# Side-chain requirements of a nanobody directed at a phage ABA sandwich protein

A protein surface that mixes hydrophobic side chains with charged groups and exposed backbone poses a chemical problem: a binder must cover the former without stripping water from polar atoms that it cannot pair. The site studied here, on a phage ABA sandwich domain-containing protein, presented such a mixture across strands, helices and loops. All structures and binding effects described below were inferred by computation, and none was measured.

Target sequence: MNDRELLELAARAAGMNIQRSRLDDPLHRDFLMNGEGVRNPGQCSFPWNPLTDDGDALRLAVTRGLVVTPDRENQRTLVSNSAGHEYCAIYWDQLGEMAATRLAITEAAAEIGKSMGGGE

Starting nanobody (VHH) sequence: EVQLLESGGGEVQPGGSLRLSCAASGFGGDIPFMSWYRQAPGKQREWVSTIRYNGSTYYAESVKGRFTISRDNAKNTLYLQMSSLRAEDTAVYYCAKLESTPGPSGFREFRSYWGQGTLVTVKP

Structure prediction before any mutation:
Amino acid sequence: MNDRELLELAARAAGMNIQRSRLDDPLHRDFLMNGEGVRNPGQCSFPWNPLTDDGDALRLAVTRGLVVTPDRENQRTLVSNSAGHEYCAIYWDQLGEMAATRLAITEAAAEIGKSMGGGE
Amino acid sequence: EVQLLESGGGEVQPGGSLRLSCAASGFGGDIPFMSWYRQAPGKQREWVSTIRYNGSTYYAESVKGRFTISRDNAKNTLYLQMSSLRAEDTAVYYCAKLESTPGPSGFREFRSYWGQGTLVTVKP
């Protein structure tokens, strides 16, 4: 699953009405644009990427009620829900603490978004 | 088991080109990250480039436009094509793979695997 597909699933989980950028456009392949046809008053499309933006990742975790556990003993981030369902864990040694945490949040949200479309 | 072996390092003049290879074995069915990292003497290891299983590519700003990451699935080989090389590109280059393993109830644990490194020297 490429990053664009991952982000689209995570955006579905967040309830966002997103507009997919052109797949061959290098300026937009790293993020999604907020919502065709649904906009806040006074807003245009804006970029969204929880893989690279801390605020987007935090808002995603809040919107889906994700429990984010920085496990400093094992040097990994675990993401679960309040019912104790564990989605994934990502060790920090390759990406660092922050990028691994953003990825873990996004991977968990994408799993939720996948079940919303595919019925798991 | 995952095994990674880098090759293709060497000395090159400024402005020159090199192609690094990473032979990989033990690929799982999960969504792996495959990446290049580098470490210059006395510095921390830094990220260079990433390719995801489905072909999406990402680059550090310092190498964007000069380096190209690619993969040959038939050969299980990751490549880094380096061009317009500069003295600051001198480093040991490592390939790395982020691999997930499935657990109970769809749980996924992502662990990193690293190669031994290959030295790139750009002459002054």

Residues were numbered sequentially along each chain rather than by an antibody scheme. Each design introduced one change into the parent sequence, meaning the best nanobody up to that point.

## 1. R108E

Engineered into the parent sequence, R108E was predicted to loosen binding greatly. In the binder's CDR3, R108 had formed backbone hydrogen bonds with target Y87 and A89 and a salt bridge with target E107. The variant could not be placed reliably, plausibly because charge reversal turned attraction into repulsion. Arginine was retained.

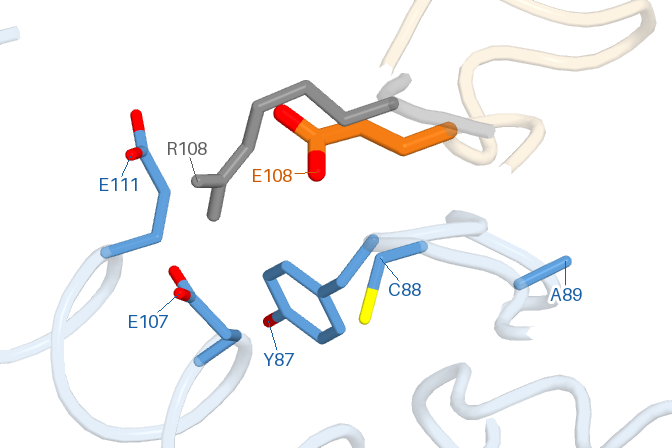
R108E overlaid on the parent pose near target Y87, A89 and E107, with the old side chain gray, the new one orange and target residues blue. Here and below, any dashes link polar atoms that lie close in one sampled model; the description keeps to bonds found in a majority of the models.

## 2. F107V

In terms of predicted binding, F107V was a large step backward. The CDR3 phenylalanine had rested against target L78, E86, Y87, C88 and A89, whereas valine yielded no dependable complex. Its short, branched side chain probably could not span this broad patch, and F107 stayed.

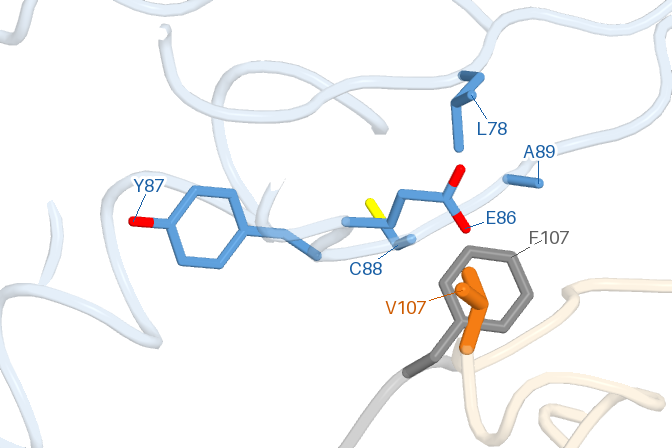
F107V beside target L78, E86, Y87, C88 and A89.

## 3. L98F

Given L98F, modelled binding dropped sharply. L98 in CDR3 had made a hydrophobic contact with target L95, and its replacement left the binding mode uncertain. Since phenylalanine is also nonpolar, its bulk or shape was the likelier difficulty. The change was discarded.

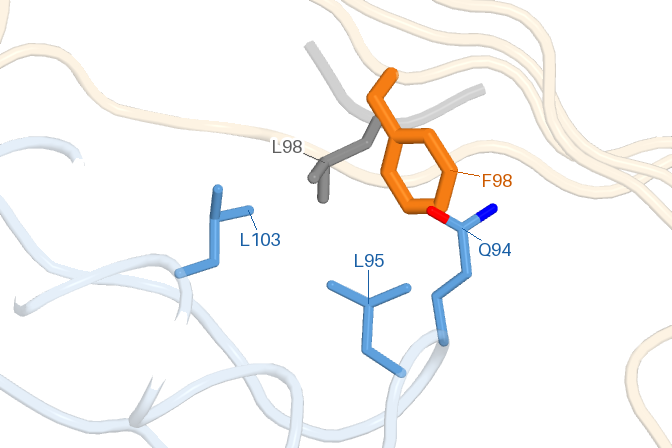
L98F superimposed on the parent pose near target Q94, L95 and L103.

## 4. S112H

Our model estimated that S112H severely diminished binding. This CDR3 serine had hydrogen-bonded to target D93, but no convincing arrangement emerged with histidine. The imidazole ring may have been too large for a space that suited a hydroxyl, and serine was kept.

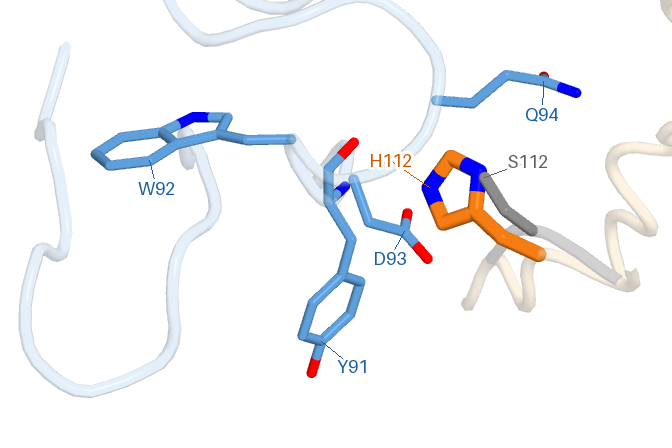
S112H overlaid on the parent pose near target Y91, W92, D93 and Q94.

## 5. Y53E

Introducing Y53E was predicted to tighten binding. The CDR2 tyrosine had made no persistent contact, while glutamate grazed target M1. A carboxylate may have suited the target's amino terminus better than an unengaged ring, although so faint a contact hardly explained the gain. This design became the parent sequence.

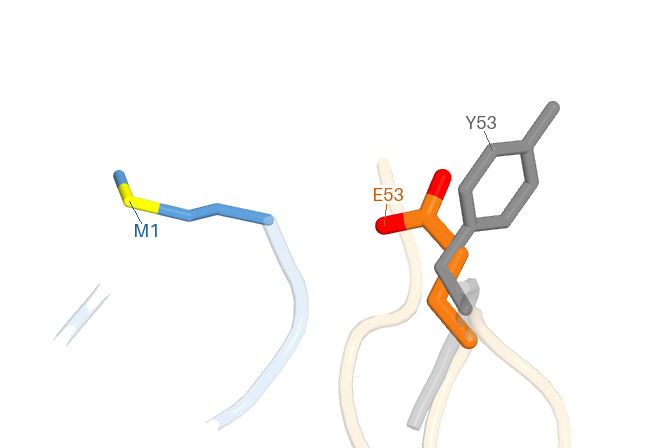
Y53E beside target M1.

## 6. F110S

For computed binding, F110S was a major setback. F110 in CDR3 had lain against target C88, I90 and E107 while its backbone paired with target A89 and Y91. Serine gave no reliable pose, suggesting that backbone pairing needed the support of a large nonpolar side chain. The parent sequence stood.

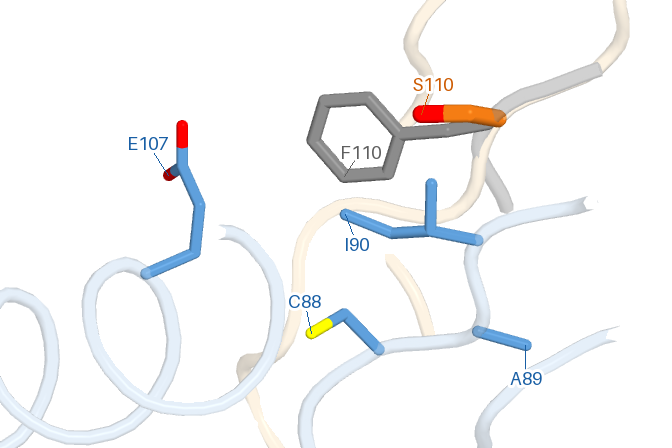
F110S laid onto the parent pose near target C88, A89, I90 and E107.

## 7. F110D

With F110D, expected binding fell steeply, and the nanobody could not be positioned with confidence. Aspartate removed the ring that had covered target C88 and I90, and would presumably have brought a negative charge close to target E107. It was not adopted.

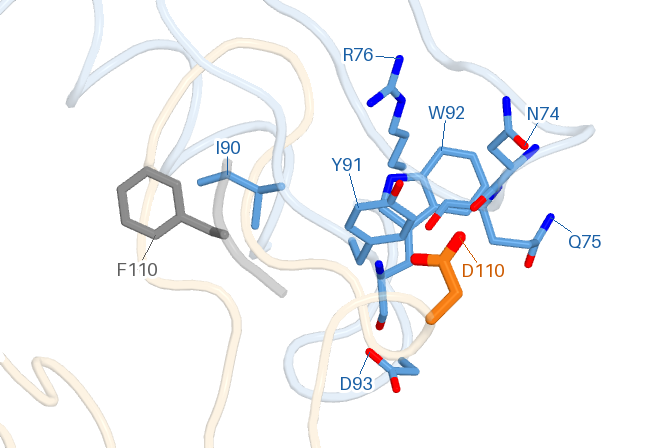
F110D overlaid on the parent pose, with target R76, I90, Y91, W92 and D93.

## 8. N54G

The calculations indicated that N54G boosted binding. Both asparagine and glycine at this CDR2 position only brushed target N2, but the neighbouring binder residue E53 gained a hydrogen bond to the backbone of target M1. Glycine allows backbone angles that are costly for other residues and may have let the loop settle. N54G was carried forward with Y53E.

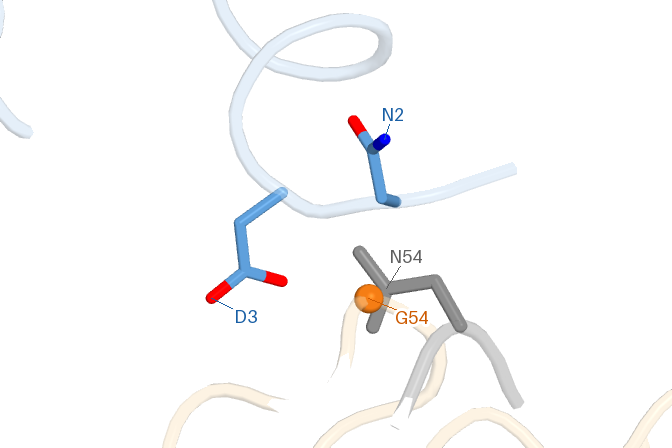
N54G beside target N2 and D3.

## 9. F110I

Placed in the new parent sequence, F110I was predicted to weaken binding greatly. Isoleucine preserved the backbone bonds to target A89 and Y91 and the packing against I90, but lost contact with target C88 and E107. Binder L98 gained packing against target Q94 without offsetting the loss. Hydrophobicity alone appeared insufficient without the reach of a ring, and F110 remained.

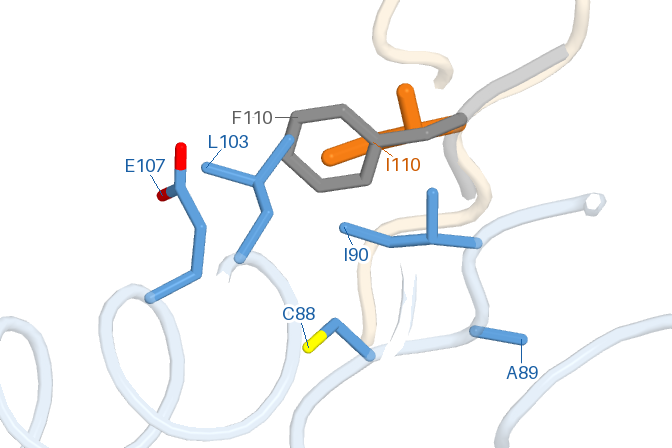
F110I among target C88, A89, I90, L103 and E107.

## 10. E109I

In terms of modelled binding, E109I was a step backward. In this parent, CDR3 residue E109 had formed a salt bridge with target R76 and leaned on target Y91. Isoleucine merely skimmed target A89 and Y91, and binder S35 lost its hydrogen bond to target Q94. Removal of the charge pair probably contributed, and glutamate was retained.

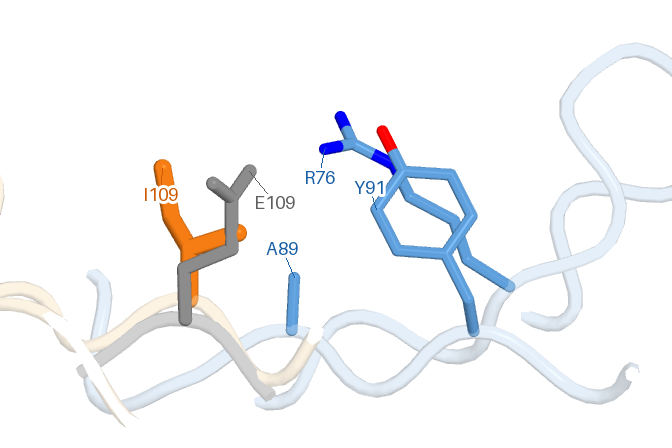
E109I beside target R76, A89 and Y91.

## 11. F110Y

Given F110Y, predicted binding dropped. Tyrosine kept the packing against target C88, I90 and E107 and added a hydrogen bond to E107. Backbone pairing persisted with target A89 but was lost with Y91, perhaps because accommodating the hydroxyl shifted the residue. The penalty was milder than for the nonaromatic replacements, but phenylalanine still stayed.

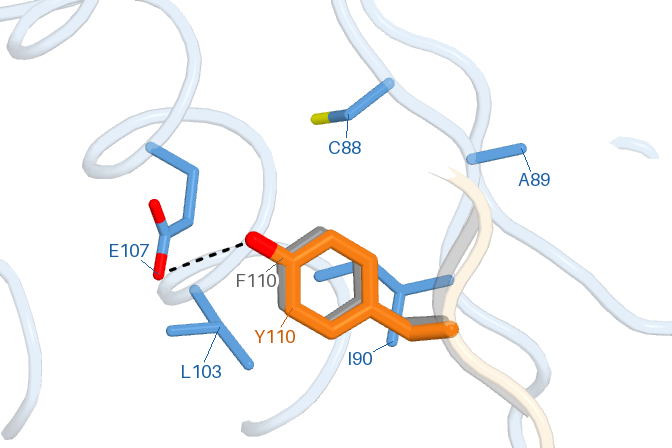
F110Y among target C88, A89, I90, L103 and E107.

## 12. R108E

Our model estimated that R108E, now alongside Y53E+N54G, again greatly diminished binding. Here binder R108 had paired with the backbone of target Y87 and A89 without a salt bridge, yet glutamate still gave no trustworthy complex. Loss of that bridge therefore could not explain both results, whereas repulsion from the acidic surroundings could. The change was rejected.

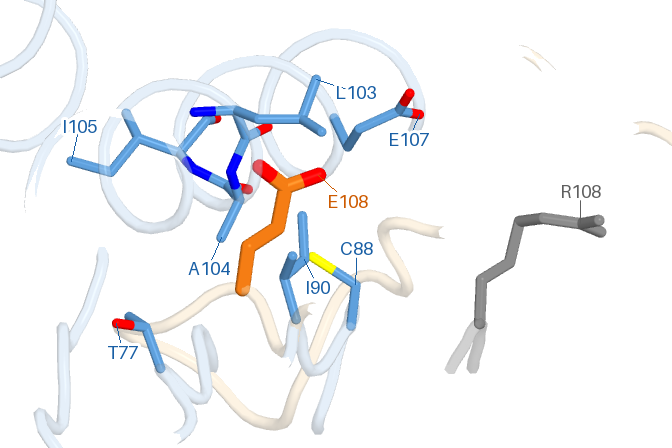
R108E superimposed on the parent pose, with target C88, I90, L103 and E107.

## 13. F33L

Engineered into the parent sequence, F33L was predicted to strengthen binding. The CDR1 phenylalanine had contacted target L95 and L103; leucine kept only the L95 contact, and binder S112 lost its hydrogen bond to target D93. These contacts did not account for the improvement, although a smaller side chain might have eased crowding. F33L joined the parent sequence.

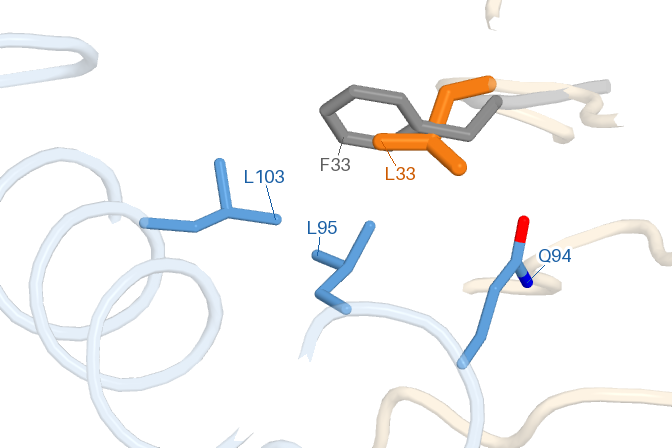
F33L beside target Q94, L95 and L103.

## 14. A96S

For expected binding, A96S was a large loss. At the base of CDR3, alanine had sat against target Q94, and serine kept this contact while adding a hydrogen bond to it. The contacts alone thus offered no explanation. Burying a hydroxyl may have cost more in desolvation than the bond returned, and alanine was kept.

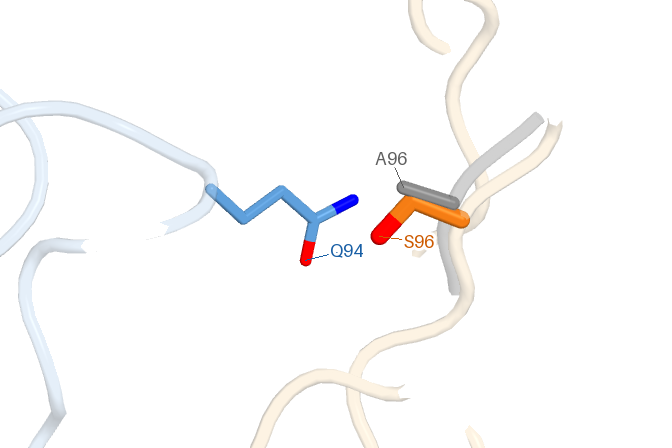
A96S beside target Q94.

## 15. E109Y

With E109Y, computed binding declined sharply. Binder E109 had packed against target Y91, though this parent lacked the salt bridge to target R76, and tyrosine left the pose unresolved. Together with E109I, this suggested a preference for a flexible acidic side chain over branched or aromatic ones. The parent sequence was unchanged.

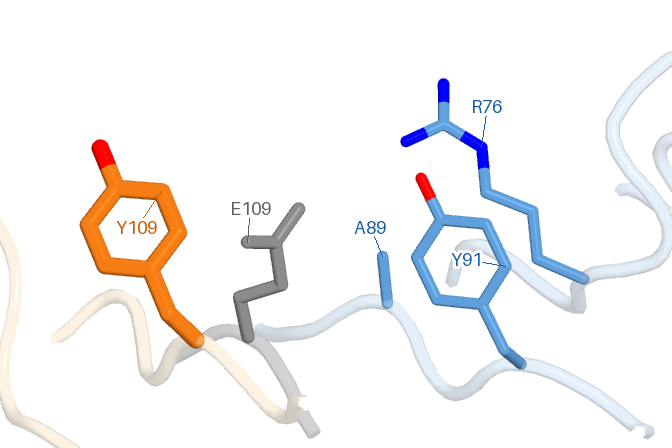
E109Y overlaid on the parent pose near target R76, A89 and Y91.

## 16. Y58D

The calculations indicated that Y58D strongly reduced binding. The CDR2 tyrosine had lightly touched target D3, whereas aspartate grazed target L27. Elsewhere, binder R108 gained salt bridges to target E107 and E111, and binder E109 a hydrogen bond to target Y91. These gains left the decline unexplained, though repulsion from target D3 was one possibility. Tyrosine was retained.

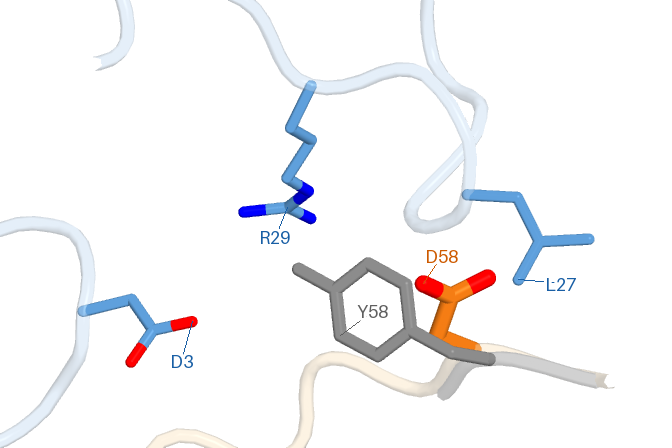
Y58D with target D3, L27 and R29.

## 17. R52N

Introducing R52N was predicted to loosen binding severely. R52 in CDR2 had lain against target D3 and formed a salt bridge with it; asparagine made no lasting contact, and binder L33 parted from target L95. New polar links from binder R108, E109 and S112 to target E107, Y91 and D93, respectively, did not compensate. Arginine, whose length and charge probably both mattered, stayed.

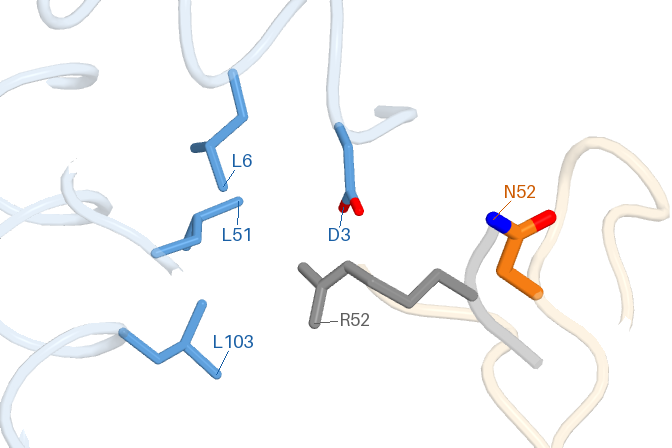
R52N with target D3, L6, L51 and L103.

## 18. L98Y

In terms of predicted binding, L98Y was a large step backward. In this parent, binder L98 had only skirted target Q94, L95 and L103. Tyrosine packed against target I90, Q94 and L95 and hydrogen-bonded to the backbone of Y91, while binder S112 regained its bond to target D93. However, binder F110 lost its packing against target C88. Taken with L98F, this suggested that a ring here crowded the interface, and leucine was kept.

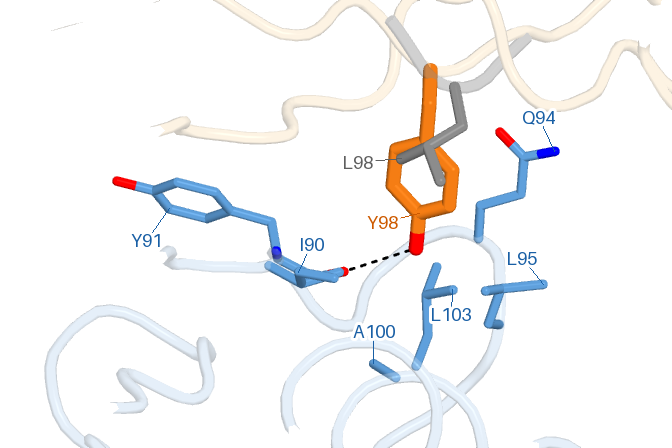
L98Y among target I90, Y91, Q94, L95 and L103.

## The resulting nanobody and the preferences of the site

The best design overall was Y53E+N54G+F33L. It was predicted to bind far better than the starting nanobody, and its interface was modelled with confidence.

Final sequence: EVQLLESGGGEVQPGGSLRLSCAASGFGGDIPLMSWYRQAPGKQREWVSTIREGGSTYYAESVKGRFTISRDNAKNTLYLQMSSLRAEDTAVYYCAKLESTPGPSGFREFRSYWGQGTLVTVKP

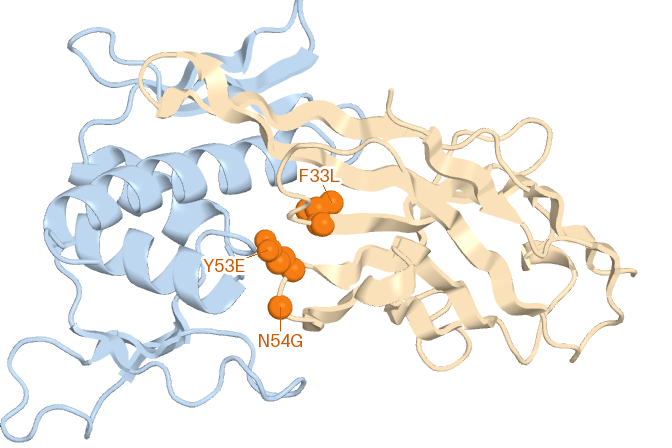
The final complex, with the target pale blue, the binder pale orange and the side chains changed by Y53E+N54G+F33L as orange spheres.

The predictions favored a CDR3 whose backbone, at R108 and F110, paired with the target strand from Y87 to Y91. Phenylalanine was preferred at binder positions 107 and 110 to cover that strand, with arginine at 108 and glutamate at 109. Binder S35, Y37, A96, S112 and W114 surrounded target Q94, although only A96 and S112 among these were varied. Leucine was favored over aromatic residues at binder positions 33 and 98, near target L95. In CDR2, the preferred combination was R52 against target D3, E53 at the target's amino terminus, glycine at 54 and tyrosine at 58.

The predictions disfavored acids at binder positions 58, 108 and 110, smaller side chains at 52, 107 and 110, rings at 98, 109 and 112, and a hydroxyl at 96. Overall, they rewarded matching shape and charge more consistently than additional contacts.